User: The target is the Arm DNA-binding domain-containing protein from Alistipes.

Target sequence: MYSWKQDGISVKVVLDKRYLRNNGAYPIRIRVIYKRILKEFNTGIEATPLEWEKIKSSKAKAFLGIQQHIKERFEMIVQITERLSEKQEFSIAALKSLFYEVTCPSLKVDKGQ

Starting minibinder: GPSSEEEARRAFVRKMRRNLAEFERRVRSLRVSPEDRRRLFRARQLLRRALDREDPRRIIRAFRRLAALMDRIEARQQ

A model of the two together, with the target as the first chain:
């Protein structure tokens, strides 16, 4: 479904099974790994493993809105990652700062403090 | 953190509100039976209630129900 790899950086949409929610659901998150550092970004939605398989494989209109939402957030993270990597400025901290600057203006990350 | 999770949830709710609005515009252009119109009305109300609660799991379930109903209606008209 959504996976991207370049320059030792991995970006993937995952069902985060470390955090069981109500009714057997787990968060859907965007996992970024670089040099053994892992950061997961929220999508705001969750699914059971069965629902997750349907979301990944379904072409039905029922899942287009959910798929579009996930895709938009994934592509934003990949775009920021590509820009930082091209400038040889990529780090998990830099990605996190820029992504939240765009999506969460009230959640600014302190610079180097 | 919690604020980041809340932002992501709100973004999903906004996306699904836009999908409902688009869906309602499309329904206006369809000719449907009185029975299917009542079914659509009930399904749309369930989705609106889920959106008002800002509950992603309820939104997903209600949207699936609405989309499945539309697929059945469109199949009958093909």
């Amino acid at each position: 479904m959504y996976s991207w790899k370049q320059d030792g950086i991995s970006v993937k949409v995952v069902l985060d099974k470390r955090y069981l929610r109500n009714n057997g659901a787990y968060p859907i998150r965007i996992r970024v790994i670089y040099k053994r550092i892992l950061k997961e970004f929220n999508t705001g939605i969750e699914a059971t493993p069965l629902e997750w398989e349907k979301i990944k494989s379904s072409k039905a209109k029922a899942f287009l809105g959910i798929q579009q939402h996930i895709k938009e957030r994934f592509e934003m993270i990949v775009q920021i990652t590509e820009r930082l990597s091209e400038k040889q400025e990529f780090s998990i901290a830099a990605l996190k700062s820029l992504f939240y600057e765009v999506t969460c203006p009230s959640l600014k990350v302190d610079k180097g403090q | 953190g919690p604020s980041s999770e809340e932002e992501a949830r709100r973004a999903f709710v906004r996306k699904m509100r836009r999908n409902l609005a688009e869906f309602e515009r499309r329904v206006r252009s369809l000719r449907v039976s009185p029975e299917d119109r009542r079914r659509l009305f009930r399904a749309r109300q369930l989705l609106r209630r889920a959106l008002d609660r800002e509950d992603p799991r309820r939104i997903i379930r209600a949207f699936r129900r609405l989309a499945a109903l539309m697929d059945r209606i469109e199949a009958r008209q093909q």

Expert: All structures and binding effects discussed here are computed predictions, not measurements.

User: With the starting design as the template, what does E5D+P56D do?

Expert: Binder E5, in helix 1, forms a salt bridge with target R21 and packs against N42. P56, in helix 3, grazes target G44 and I45. The mutant is much less likely to bind, by the model, and has no reliable pose. The shorter aspartate may fall short of R21, or a charge at 56 may suit its surroundings poorly.

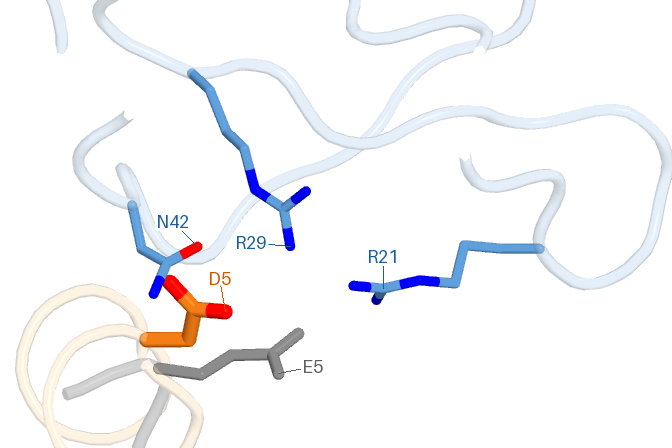
E5D overlaid on the template's pose, with the old side chain gray, the new one orange, and target R21, R29 and N42 blue. In every panel, a dashed line is a polar contact in that particular model; the description keeps to bonds found in a majority of the models.

User: What about R31E+I60D?

Expert: Binder R31 is a loop residue without lasting target contact, while I60, in helix 3, rests on target I66. The pair is predicted to be very harmful, and the model cannot place the binder with confidence. Burying a carboxylate against isoleucine is a plausible cause, though R31E may contribute.

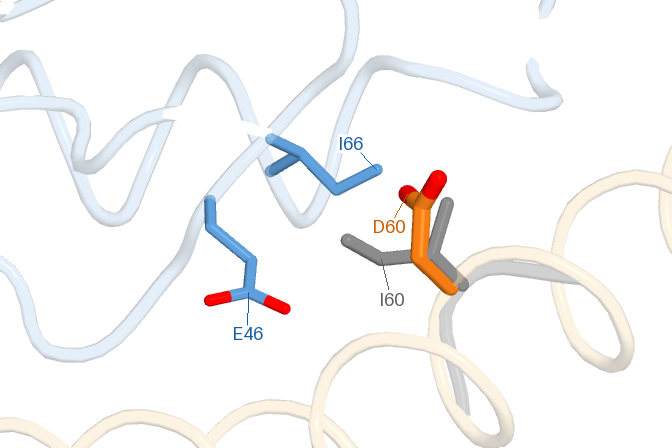
I60D overlaid on the template's pose, with target E46 and I66.

User: And F12W+A67W?

Expert: Binder F12, in helix 1, nestles against target I45, I66 and H69. A67, in helix 3, lies against target K61 and A62. This mutant is expected to be a far weaker binder, with no dependable pose. Either tryptophan could be too bulky for its space.

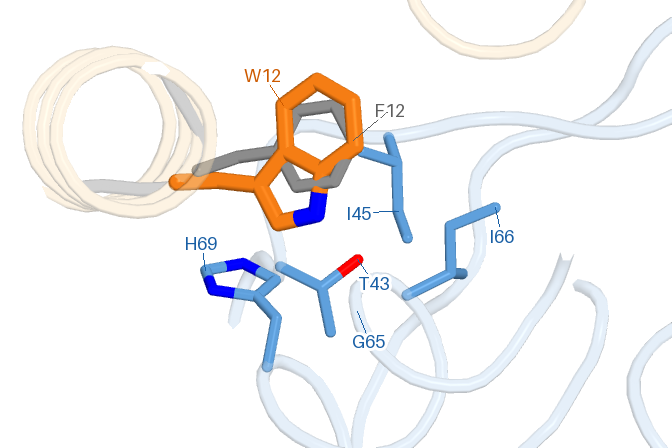
F12W overlaid on the template's pose, with target I45, I66 and H69.

User: How does R26E fare?

Expert: Binder R26, in helix 1, holds its positive charge near target K61. Reversing that charge is predicted to be beneficial, and R26E becomes the template. E26 forms a salt bridge with K61, while binder D71 loses its own bridge to that lysine and R64 leaves target F63. Turning repulsion into attraction probably outweighs those losses.

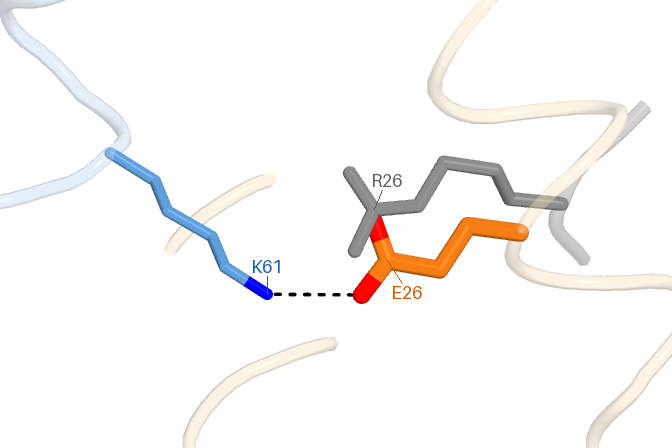
R26E beside target K61.

User: What happens with E26D+R57Y?

Expert: Binder E26 pairs with target K61, and R57, in helix 3, packs against target E46 and forms a salt bridge with E51. The combination is predicted to be strongly deleterious. D26 has no stable contact and Y57 only brushes target N23, although binder R64 regains target F63. Losing two salt bridges likely explains it, but their shares cannot be separated.

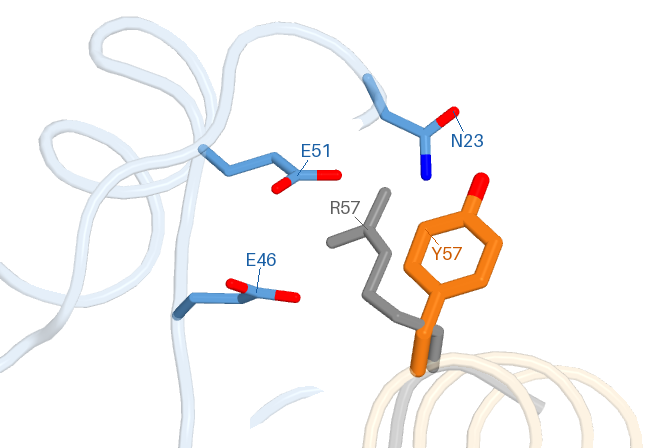
R57Y with target N23, E46 and E51.

User: What does P2I do?

Expert: Binder P2 sits in the N-terminal loop and makes no persistent target contact. The mutation is predicted to be neutral, so the template stays. I2 skims target S106 and L107, and binder R57 adds a salt bridge with target E46. The position seems too peripheral to matter much.

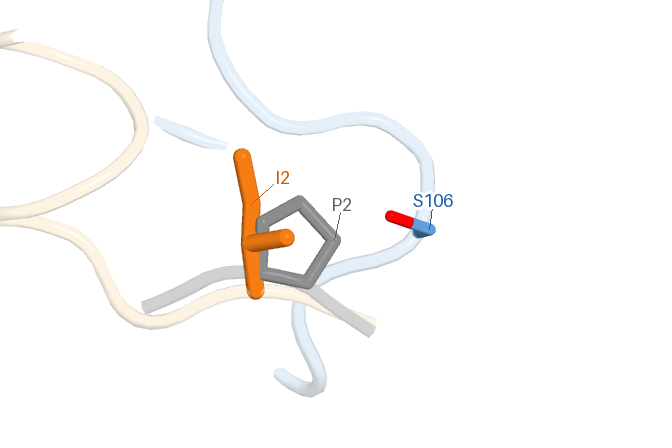
P2I near target S106.

User: How about R9H+D71E?

Expert: Binder R9, in helix 1, lightly touches target T43 and G44, and D71, in helix 3, just reaches target K61. The mutant is less likely to bind, by the model. H9 grazes G44, while E71 packs on K61 and hydrogen bonds to its backbone. However, binder R64 now lies near target K54, and that repulsion may outweigh the gain.

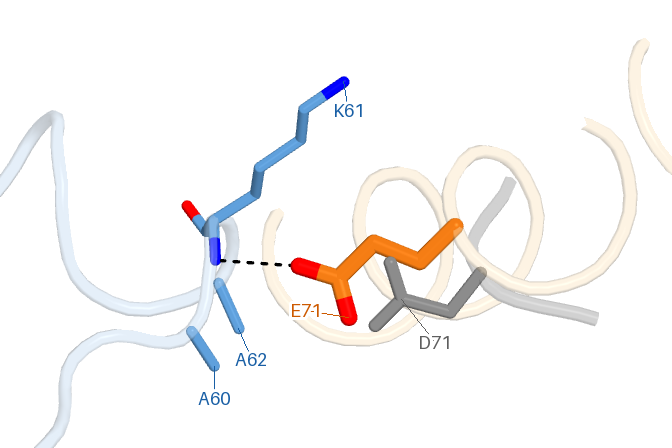
D71E with target A60, K61 and A62.

User: And M16K?

Expert: Binder M16, in helix 1, lies against target G65. Lysine here is predicted to be severely harmful, and no convincing pose emerges. Glycine leaves a flat patch on the target helix that a nonpolar side chain can cover. Lysine probably brings a charge there with nothing to compensate for lost water.

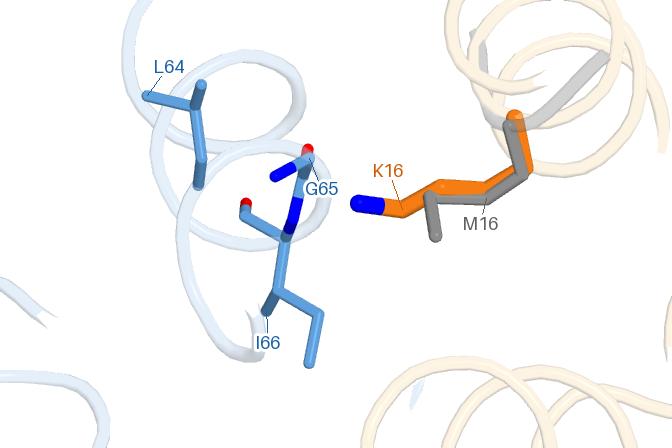
M16K overlaid on the template's pose, with target L64, G65 and I66.

User: What comes of G1L+F12I?

Expert: Binder G1 has no regular contact, while F12 sits against target I45, I66 and H69. The result is expected to be a much weaker binder. L1 reaches target L107, and I12 touches G44, I45 and H69 but not I66. Binder M16 and N19 gain contacts, while R64 and A67 lose their hold on target A62. A branched side chain may fill the ring's space poorly, though F12I is not tested alone.

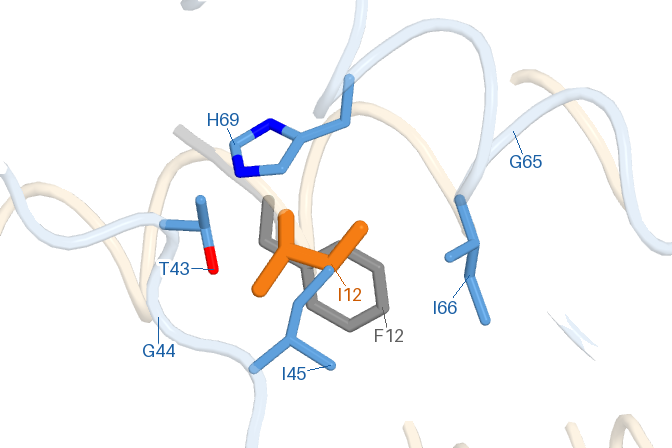
F12I with target G44, I45, I66 and H69.

User: What about E22S?

Expert: Binder E22, in helix 1, does not consistently touch the target. The mutation is predicted to be deleterious. S22 makes no contact either, so the contacts do not explain this. Serine's lower helix propensity is one possibility.

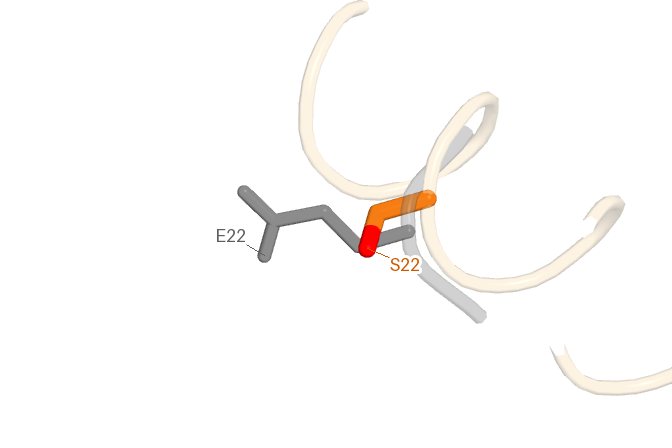
E22S, with no target residue close enough to be drawn.

User: How does P2I+R64L turn out?

Expert: Binder P2 is clear of the target, and R64, in helix 3, packs against target A62. This mutant is more likely to bind, by the model, and becomes the template, retaining R26E. I2 makes no lasting contact, while L64 rests on target E51 and K54. Binder M16 gains target I66, N19 gains G65 and R57 gains A25. Binder A67 leaves target K61 and A62, and E74 loses its bridge to K61.

Since P2I alone is predicted to be neutral, R64L is the likelier cause. Leucine can lie along the carbon stems of charged side chains without repelling K54.

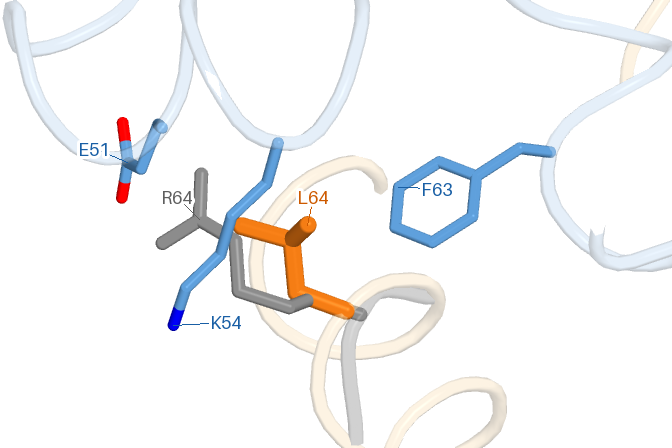
R64L with target E51, K54 and F63, the old binder overlaid on the new pose.

User: What does F12Y+L46G do?

Expert: Binder F12 still contacts target I45, I66 and H69, and L46, in helix 2, stays off the target. The pair is predicted to be harmful. Y12 keeps all three partners and G46 has none. Binder I60 shifts from target I45 to E51, and R57 hydrogen bonds to the backbone of target E46, but binder E5 approaches that residue's like charge. The hydroxyl may nudge the binder aside, or glycine may loosen helix 2.

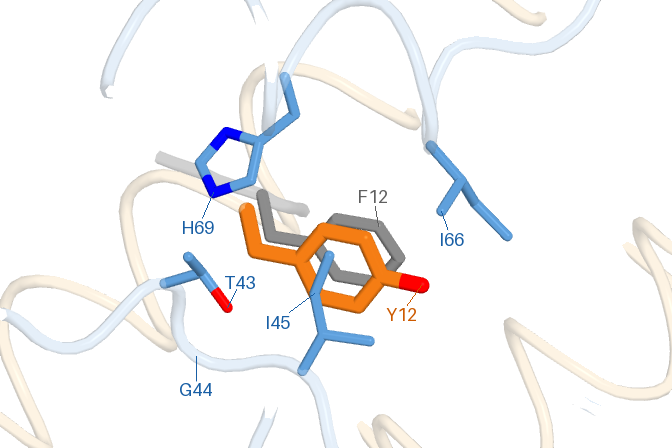
F12Y with target I45, I66 and H69.

User: And F12Y+I60L?

Expert: Binder F12 has those same three partners, and I60 packs against target I45. Together the mutations are predicted to be harmless, with no gain, and the template is kept. Y12 touches I45 and H69, while L60 reaches target A47, E51 and I55. Binder E5 and R57 meet target E46 as in the previous mutant, and S4 loses its hydrogen bond to target N42. Leucine's broader packing may balance the losses.

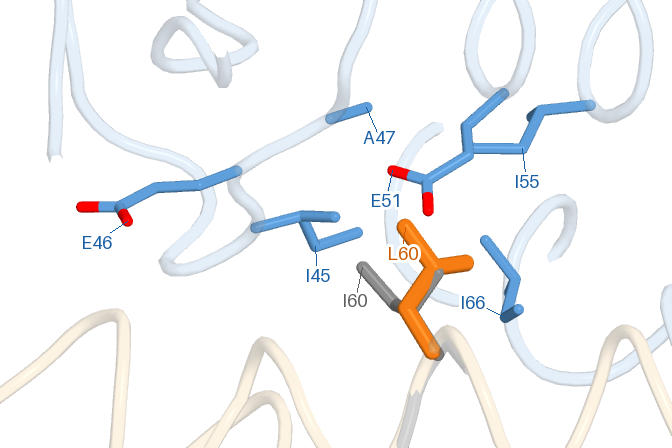
I60L with target I45, A47, E51 and I55.

User: How about F23L+L69V?

Expert: Neither binder F23, in helix 1, nor L69, in helix 3, has a lasting target contact. The mutant is about as likely to bind as the template, by the model, and is not adopted. L23 and binder E26 pack against target K61, P56 settles on target I45, and V69 touches nothing on the target. Both substitutions remain hydrophobic, which may be why they are tolerated.

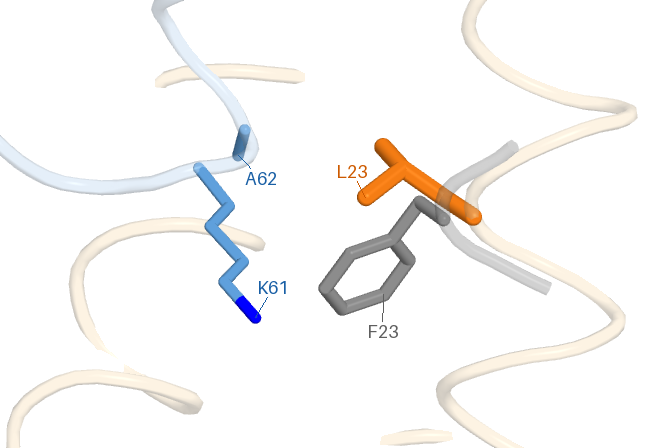
F23L near target K61 and A62.

User: What happens with F12Y+P56A?

Expert: Binder F12 sits on target I45, I66 and H69, and P56 grazes target G44 and I45. This is expected to be a weaker binder. Y12 loses I66, and A56 only brushes G44. Once more binder I60 trades target I45 for E51, R57 bonds to the E46 backbone, and E5 nears that target glutamate. The recurring shift points toward tyrosine, without clearing P56A.

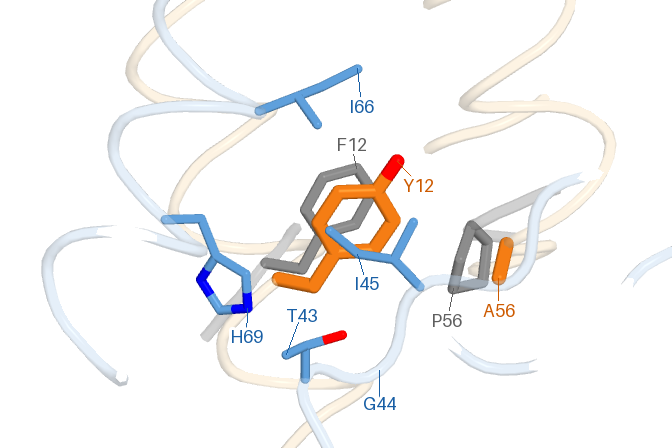
F12Y+P56A with target G44, I45, I66 and H69.

User: What about R9K+L66P?

Expert: Binder R9 just touches target G44, and L66, in helix 3, has no steady partner on the target. The pair is predicted to be neutral, leaving the template unchanged. K9 keeps the light contact, P66 packs against target A62, and binder E26 rests on K61. Lysine preserves the charge, but proline usually disrupts helices, so its apparent tolerance deserves caution.

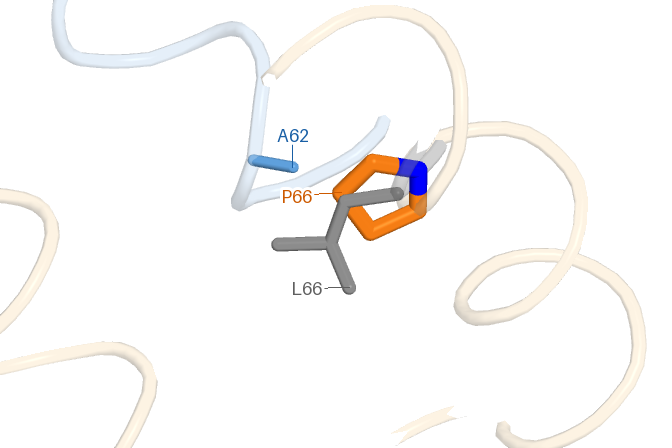
L66P beside target A62.

User: And F12Y by itself?

Expert: Binder F12 presses on target I45, I66 and H69. Adding the hydroxyl alone is predicted to be deleterious. Y12 keeps I45 and H69 but loses I66, and binder I60 gains target A47 and E51. Binder E5 approaches target E46, as in every Y12 mutant, suggesting that the hydroxyl fits poorly and displaces the binder. By comparison, I60L appears to offset this cost in the earlier pair.

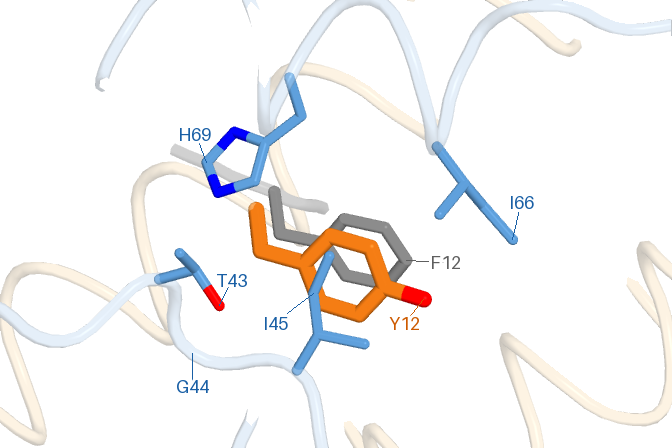
F12Y with target T43, G44, I45, I66 and H69.

User: What does A8F+F12K do?

Expert: Binder A8, in helix 1, fits against target N42 and T43, one turn from F12 on its I45, I66 and H69 patch. The mutant is far less likely to bind, by the model, and lacks a trustworthy pose. Phenylalanine may crowd the space at 8, and lysine may bury a charge at 12. Either could be enough.

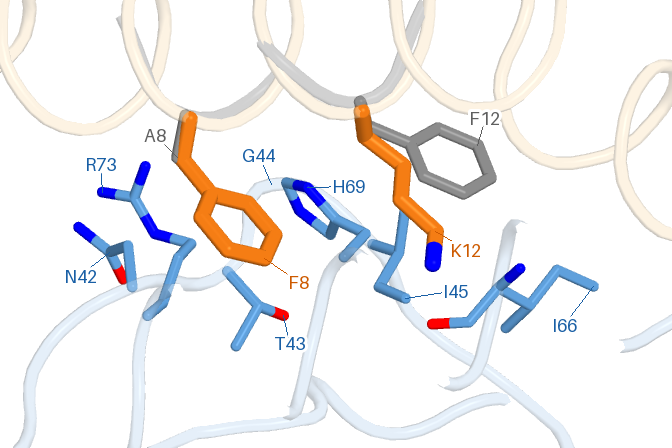
A8F+F12K overlaid on the template's pose, with target N42, T43, I45, I66 and H69.

User: Which design is best overall?

Expert: It carries P2I+R26E+R64L, has a confidently modelled interface, and is expected to be a stronger binder than the starting design.

Final sequence: GISSEEEARRAFVRKMRRNLAEFEREVRSLRVSPEDRRRLFRARQLLRRALDREDPRRIIRAFLRLAALMDRIEARQQ

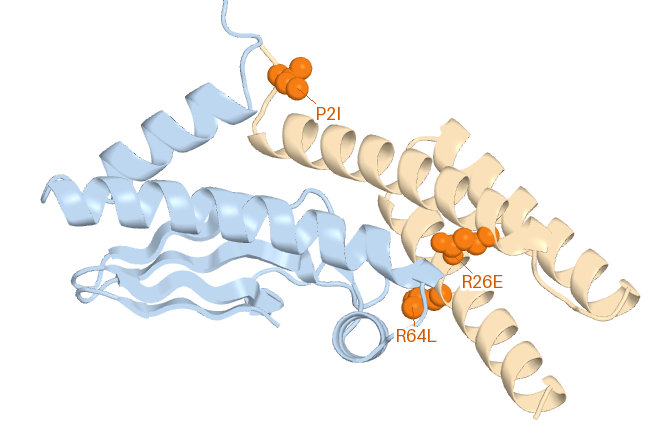
The final complex, with the target pale blue, the binder pale orange, and side chains that differ from the start as orange spheres.

User: What does this target want from a binder?

Expert: The predictions favor a nonpolar center, with binder F12 on target I45, I66 and H69, M16 over G65 and I66, and F63 against A62 and I66. Hydrophobic isoleucine or leucine suits position 60, leucine suits 64 beside target E51 and K54, and a small alanine fits at 8.

Around that center, the modelled interface pairs binder E5 with target R21, E7 with R73, K15 with E72 and R57 with E51, while S4 and N19 supply hydrogen bonds. Glutamate is favored over arginine at 26, near target K61, although its salt bridge is not among the final design's main contacts.

The predictions argue against lysine at 16, serine at 22, tyrosine at 12 on its own, and like charges facing target K61, K54 or E46. On the less certain evidence of paired mutations, they also disfavor other replacements of F12, bulky rings at 8 or 67, aspartate at 60, and shortening or removing the side chains that form salt bridges.